# Fitting a nanobody to a cyclic diguanosine monophosphate-binding protein

How does a binder grip a surface that is both greasy and charged? Hydrophobic groups gain from being buried, while charges and backbone amides give up their water reluctantly unless a new partner takes its place. The site on this target, a cyclic diguanosine monophosphate-binding protein from Rhodanobacteraceae, mixes all of these across strands, helices and a loop.

Every structure and outcome here comes from computation, and none has been measured.

Target sequence: MEASRPSGERRRFQRIALQGAVKLYARDGSWPADLIDLSLRGVLVSHPAGCDQPPGTRFRMDLRIFENLPVSMGVSLMRSDATQLAFAWDRIDLDSFARLKRLLELNVEQPELLHRELTELGR

Starting nanobody: QVQLVESGGGLVQAGGSLRLSCAASERGFIPIRTGWFRQAPGKEREFVAAINVMEGSTDYADSVKGRFTISRDNNKNTISLQMNSLKPEDTAVYYCAAAGGDVDPTRPENVQHWGQGTQVTVSS

A model of the two together, with the target as the first chain:
Amino acid sequence: MEASRPSGERRRFQRIALQGAVKLYARDGSWPADLIDLSLRGVLVSHPAGCDQPPGTRFRMDLRIFENLPVSMGVSLMRSDATQLAFAWDRIDLDSFARLKRLLELNVEQPELLHRELTELGR
Amino acid sequence: QVQLVESGGGLVQAGGSLRLSCAASERGFIPIRTGWFRQAPGKEREFVAAINVMEGSTDYADSVKGRFTISRDNNKNTISLQMNSLKPEDTAVYYCAAAGGDVDPTRPENVQHWGQGTQVTVSS
Repeated sequence: MEASRPSGERRRFQRIALQGAVKLYARDGSWPADLIDLSLRGVLVSHPAGCDQPPGTRFRMDLRIFENLPVSMGVSLMRSDATQLAFAWDRIDLDSFARLKRLLELNVEQPELLHRELTELGR
Repeated sequence: QVQLVESGGGLVQAGGSLRLSCAASERGFIPIRTGWFRQAPGKEREFVAAINVMEGSTDYADSVKGRFTISRDNNKNTISLQMNSLKPEDTAVYYCAAAGGDVDPTRPENVQHWGQGTQVTVSS
């Protein structure tokens, strides 16, 4: 039996639960948040106090994973509830793109090496 | 805001090839969902091809499948459309387009940023 079906789709939606600090910027304010998880499709963060933006709002997100790995991106708010905000990726800088892709690939292929790679990339 | 600039349009004989390129004006950022639409005179803008650069997936209109290839040039931060086996009905202004969020990129109403367009003319 082919046990790897459909692994490609699972990799696209696979999420990583990692520690990270987030700063969200919108036209009228900025808010700190905590990373909950991320994937190739988007990112889930804690719902910061005072952030009452409607779905569709565009943010710039600065993320620092394990305080070492910086990622900067443009995101759109897809859903919100009392505890969480869910974002989709809109655009990403080239350095952040390489870091995020490597991190997501490592999580699928060699998760035991994830912390070491995060330290090296964040340098 | 992202600004998109197309290049590579021109006049070509039927059966020929052209390569269109789209560059973002914003330094160091790439749109995750980008694509190409085209508009012939007197017609509505129609979807041609799209790529999700994070996932690597592509979509094509049926009228161009097998003839056109959308790709990302990692070295130049550009999105390209290789157009082979061109036909007179491919004559149009071609627009680079970027969409955000989790939307269907094949719908022009979901496009957040349009390029200014580049003319492609295919003579018989």

Residues are numbered sequentially along each chain, without an antibody numbering scheme. At the start, the nanobody's first binding loop, CDR1, lies along the target's Trp89 to Leu94. CDR2 reaches the target's Leu40 and Phe97, and CDR3 meets its Arg41 and Asp90. Each mutant is made from the best design so far and compared with it, and all substitutions are in the nanobody.

## G101Y

Gly101 in CDR3, whose backbone hydrogen-bonds to the target's Asp90, becomes tyrosine. The substitution is predicted to diminish binding and is dropped. No reliable bound arrangement emerges, perhaps because a loop this close to the target has little room for a side chain.

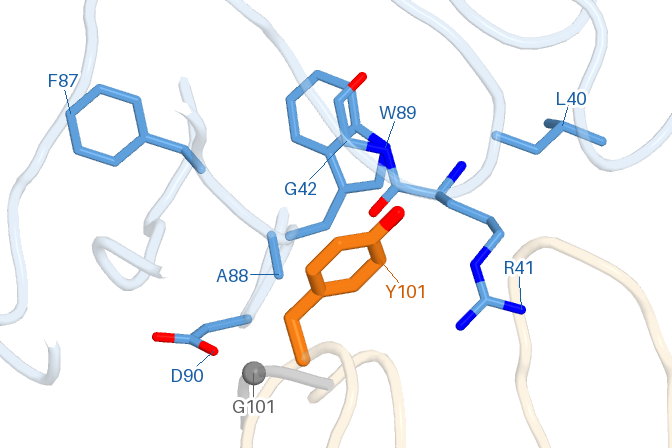
G101Y overlaid on the earlier pose near target Arg41, Trp89 and Asp90, with the old residue in gray, the new one in orange and the target's residues in blue. In every panel, a dashed line is a polar contact in that particular model; some don't hold up in repeat predictions, and the text doesn't count them.

## V53I

Val53 in CDR2 only grazes the target's Phe97, and isoleucine lengthens it by one carbon. This is predicted to boost binding, making the mutant the best design so far. Ile53 now rests against that ring, so the gain probably comes from closing a small hydrophobic gap.

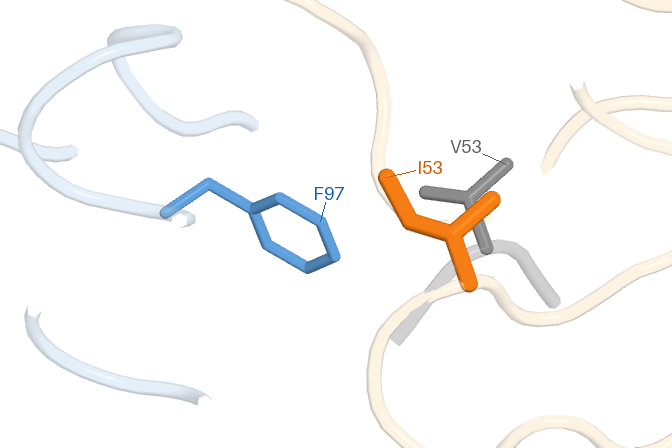
V53I beside target Phe97.

## I30S

Serine replaces Ile30 in CDR1, which nestles against the target's Ile92 and Leu94 and shares a backbone hydrogen bond with the former. The change is predicted to destabilize the complex severely, so isoleucine stays. The mutant's placement is uncertain, but a small polar side chain would likely leave those greasy neighbors poorly covered.

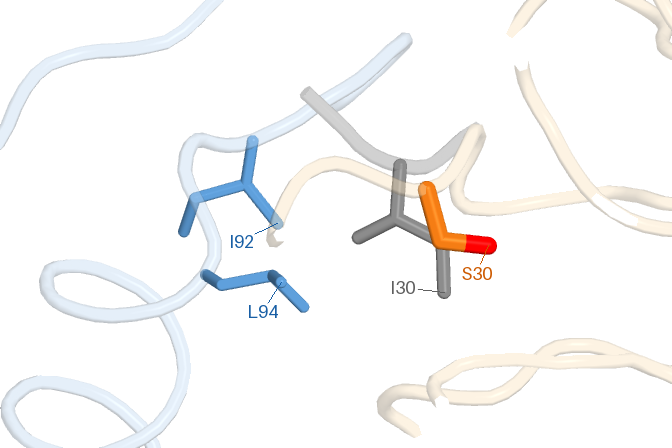
I30S overlaid on the earlier pose, with target Ile92 and Leu94.

## I53D and G101H

The binder's Ile53, against target Phe97, becomes aspartate, while its Gly101, bonded to target Asp90, becomes histidine. Together they are predicted to diminish binding sharply, and neither is kept. There is no dependable structure to inspect. A charge beside the aromatic ring could be costly, as could crowding in CDR3.

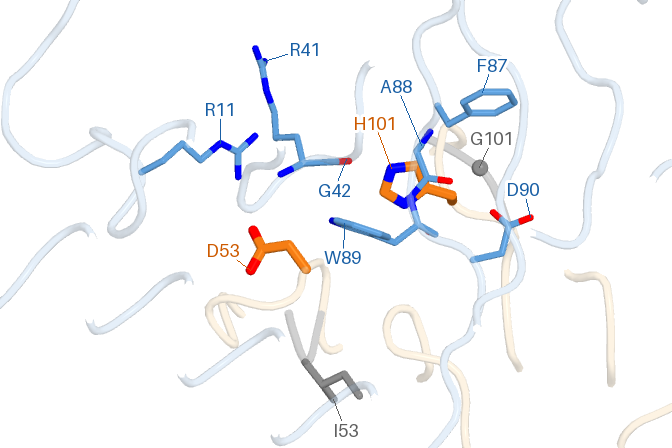
I53D and G101H overlaid on the earlier pose, with target Arg11, Arg41, Trp89 and Asp90.

## P31R and G100R

Arginines replace Pro31 in CDR1, which brushes the target's Asp90 and Arg91, and Gly100 in CDR3, which brushes its Ser76 and Asp90. The pair is predicted to destabilize the complex greatly and is discarded. New contacts cannot be assigned, though repulsion from the target's Arg58 and Arg91 is a plausible cause.

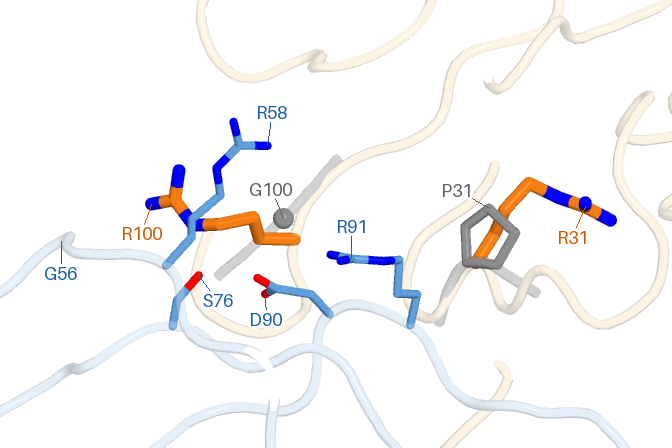
P31R and G100R overlaid on the earlier pose, with target Arg58, Ser76, Asp90 and Arg91.

## I32S and G100Q

Ile32 in CDR1 lies against the target's Trp89 to Ile92, pairing its backbone with that of Asp90. It becomes serine, and the binder's lightly engaged Gly100 becomes glutamine. This mutant is predicted to diminish binding strongly and is set aside. It has no clear docked position. Lost hydrophobic contact may contribute, but this pair alone cannot assign the blame.

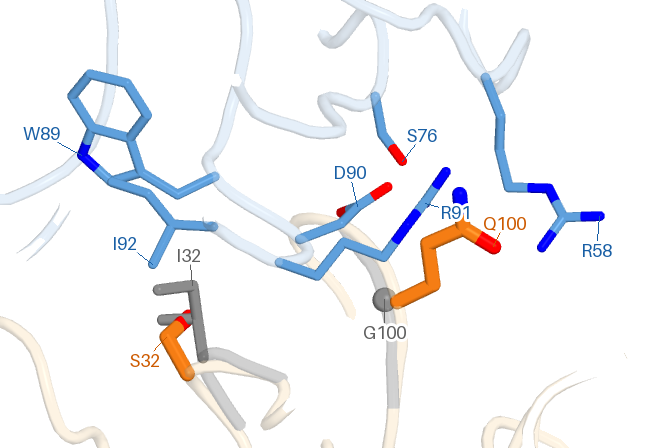
I32S and G100Q overlaid on the earlier pose, with target Arg58, Trp89, Asp90 and Ile92.

## G56Q and G101P

Glutamine replaces Gly56 in CDR2, which has no lasting target contact, and proline replaces Gly101, the binder's backbone partner for target Asp90. The combination is predicted to destabilize the complex markedly, so both glycines remain. The bound geometry is unresolved. Proline lacks a backbone NH to donate, and either substitution might distort its loop.

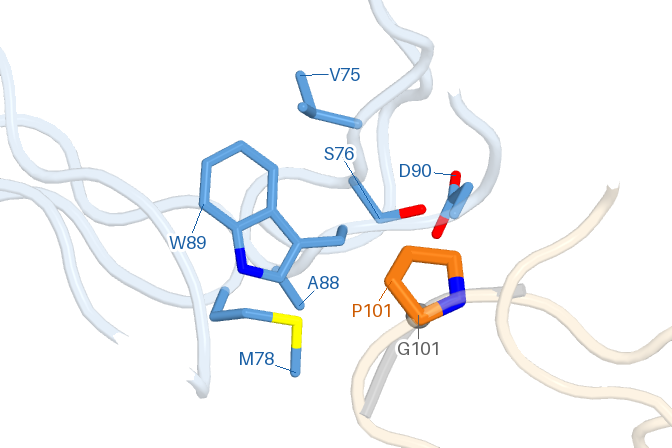
G101P overlaid on the earlier pose, with target Ser76, Met78 and Asp90.

## R33K

Arg33 in CDR1 hydrogen-bonds to the backbone of the target's Trp89, and here it becomes lysine. The swap is predicted to diminish binding steeply and is not retained. Although the charge is the same, the nanobody has no convincing placement. Arginine's reach and flat array of hydrogen-bond donors probably matter here.

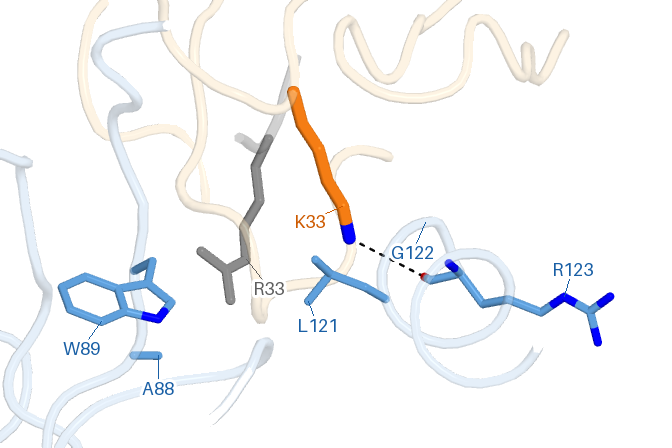
R33K with target Ala88, Trp89 and Leu121 to Arg123.

## G101S

Serine takes the place of the binder's Gly101, whose backbone bonds to target Asp90. This is predicted to destabilize the complex severely, and glycine stays. No trustworthy contacts emerge. Since even a small side chain fares badly, the position may need glycine's close approach or its unusual backbone angles.

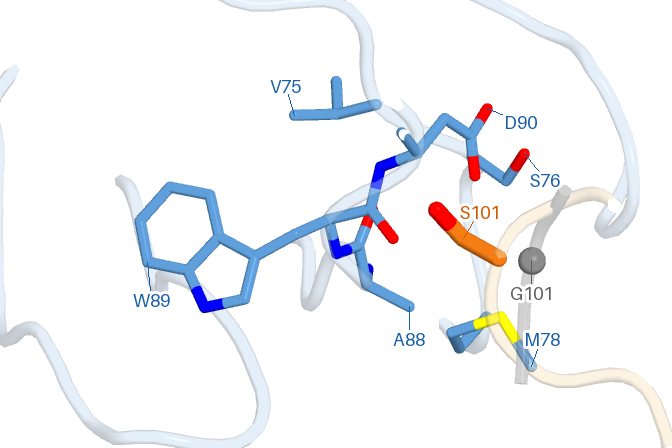
G101S overlaid on the earlier pose, with target Ser76, Ala88 and Asp90.

## I32S

The binder's Ile32, lying along target Trp89 to Ile92, now becomes serine on its own. The substitution is predicted to diminish binding greatly and is rejected. With the docking again uncertain, I32S is enough for a large loss without G100Q. The likely reason is that isoleucine covers the strand and shelters the backbone hydrogen bond from water.

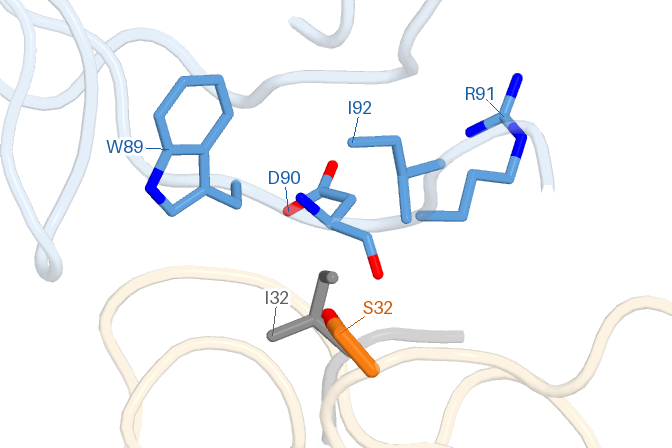
I32S overlaid on the earlier pose, with target Trp89 to Ile92.

## E55R

Glu55 in CDR2 forms a salt bridge with target Arg12 in the starting design, but only skims the target's Arg11, Leu40 and Arg41 in the best design so far. Changing it to arginine is predicted to destabilize the complex strongly, so glutamate remains. The mutant lacks a well-defined interface, possibly because it trades away an acid in an arginine-rich neighborhood.

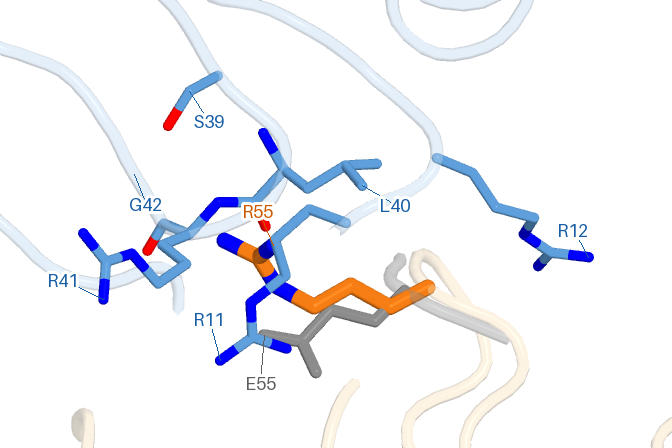
E55R overlaid on the earlier pose, with target Arg11, Arg12, Leu40 and Arg41.

## G56W

Tryptophan replaces the binder's Gly56, which has no consistent partner on the target. The mutant is predicted to diminish binding sharply and is dropped. It yields no reliable complex, and the old contacts do not explain the loss. The shape of CDR2 may depend on this glycine.

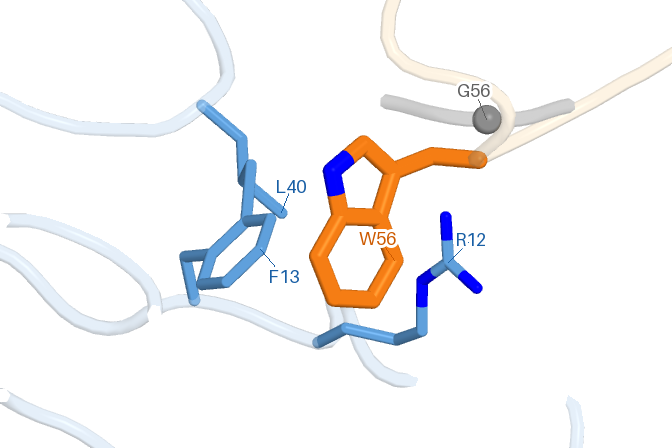
G56W overlaid on the earlier pose, with target Arg12, Phe13 and Leu40.

## P31Y

Pro31 in CDR1, in glancing contact with target Asp90 and Arg91, becomes tyrosine. This is predicted to stabilize the complex, and P31Y joins V53I in the best design so far.

Tyr31 lies against the target's Arg91, and an aromatic ring is generally a good partner for arginine's flat, charged end. Elsewhere, the binder's Ile53 gains a backbone hydrogen bond to target Lys101, while its Ile32 loses contact with target Arg91 and Ile92. The benefit may therefore reflect both the new ring and a resettling of the interface.

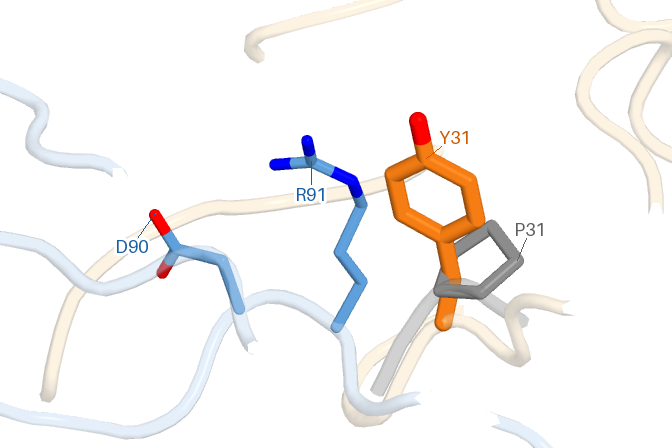
P31Y beside target Asp90 and Arg91.

## G100E and Q112D

In CDR3, Gly100, just touching target Ser76 and Asp90, becomes glutamate, and Gln112, resting on target Arg58, becomes aspartate. The pair is predicted to diminish binding heavily, and neither is carried forward. Without a credible structure the cause is open, but two more acids near the binder's Asp102 and the target's Asp90 might concentrate too much negative charge.

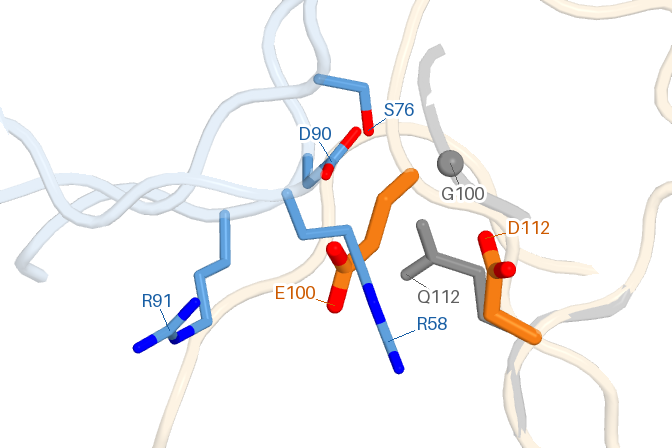
G100E and Q112D overlaid on the earlier pose, with target Arg58, Ser76, Asp90 and Arg91.

## G56S

The binder's Gly56, still without a steady target partner, becomes serine. The change is predicted to destabilize the complex greatly and is discarded. Its contacts are indeterminate. Small and large replacements both fare poorly, which suggests that backbone conformation matters more here than bulk.

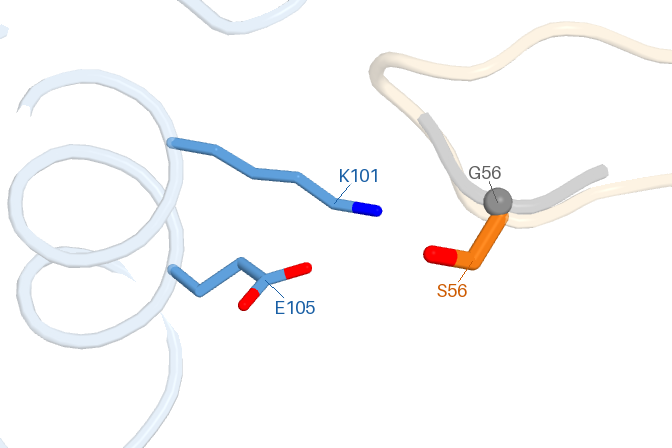
G56S overlaid on the earlier pose, with target Lys101 and Glu105.

## I53M and M54K

In CDR2, methionine replaces Ile53, which contacts target Phe97 and Lys101, and lysine replaces Met54, which sits among target Leu40, Trp89, Phe97 and Lys101. These are predicted to diminish binding severely, so neither is kept. No secure placement emerges. Burying lysine in a largely hydrophobic patch is a likely penalty, although I53M could also contribute.

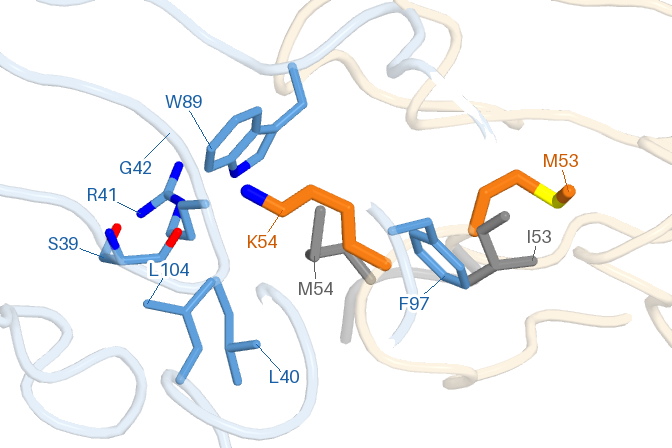
I53M and M54K overlaid on the earlier pose, with target Leu40, Trp89, Phe97 and Leu104.

## G100E and D102G

The binder's Gly100, grazing target Ser76 and Asp90, becomes glutamate. Its Asp102, which forms a salt bridge with target Arg41 and leans on target Met78, becomes glycine. Together they are predicted to boost binding, and both enter the best design so far.

Glu100 forms salt bridges with the target's Arg58 and Arg91, despite pressing against the like-charged target Asp90. Gly102 only brushes the target's Ser76, Met78, Ala88 and Asp90, and the binder's Gln112 lets go of target Arg58. Moving the acid along the loop may give it better partners while preserving net charge, unlike the earlier pairing with Q112D. Neither substitution is tested alone, so the credit belongs to the pair.

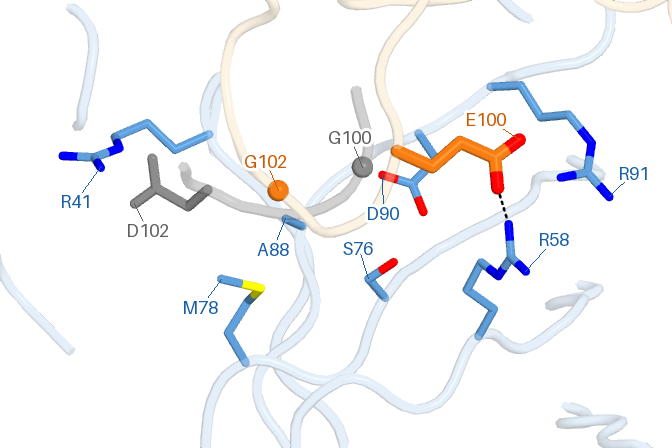
G100E and D102G with target Arg41, Arg58, Met78, Asp90 and Arg91.

## E55G

The binder's Glu55 now rests on target Leu40 and makes a backbone hydrogen bond to target Arg12. Replacing it with glycine is predicted to destabilize the complex strongly, and glutamate stays. The resulting interface is uncertain. As no positive charge is added this time, glutamate itself probably contributes through packing, charge or loop shape.

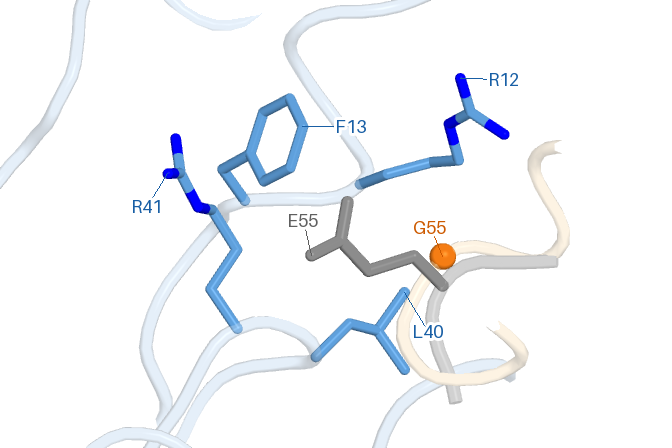
E55G overlaid on the earlier pose, with target Arg12, Phe13, Leu40 and Arg41.

## The final design

The best design overall carries P31Y, V53I, G100E and D102G. Together these are predicted to boost binding greatly over the start, with a confidently modelled interface.

Final sequence: QVQLVESGGGLVQAGGSLRLSCAASERGFIYIRTGWFRQAPGKEREFVAAINIMEGSTDYADSVKGRFTISRDNNKNTISLQMNSLKPEDTAVYYCAAAEGGVDPTRPENVQHWGQGTQVTVSS

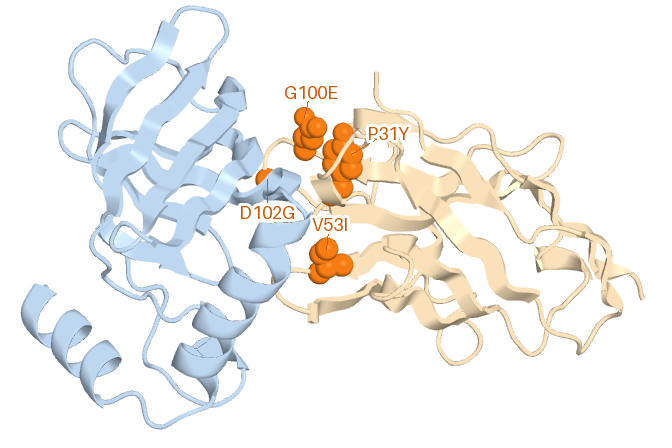
The whole final complex, with the target in pale blue, the binder in pale orange and the side chains that differ from the start as orange spheres.

## What this target wants from a binder

The predictions favor a CDR1 that pairs its backbone with the target's Asp90, Ile92 and Leu94 and covers that stretch with hydrophobic side chains, here the binder's Phe29, Ile30 and Ile32. They also favor tyrosine at binder position 31 against target Arg91, and arginine at 33 to reach the backbone of target Trp89.

In CDR2, the preferred residues are nonpolar Ile53 and Met54, which cover the patch around target Phe97, followed by the binder's acidic Glu55 and flexible Gly56. In CDR3, the models favor Glu100 together with Gly102, placing an acid between target Arg58 and Arg91, while the binder's Gly101 offers its backbone to target Ser76 and Asp90.

The predictions argue against serine at binder positions 30 or 32, lysine at 33, loss of the glutamate at 55, and every side chain tried at 56 or 101. Charges at 53 or 54, arginines at 31 and 100, and acids at both 100 and 112 also look unfavorable, though that evidence comes only from paired substitutions.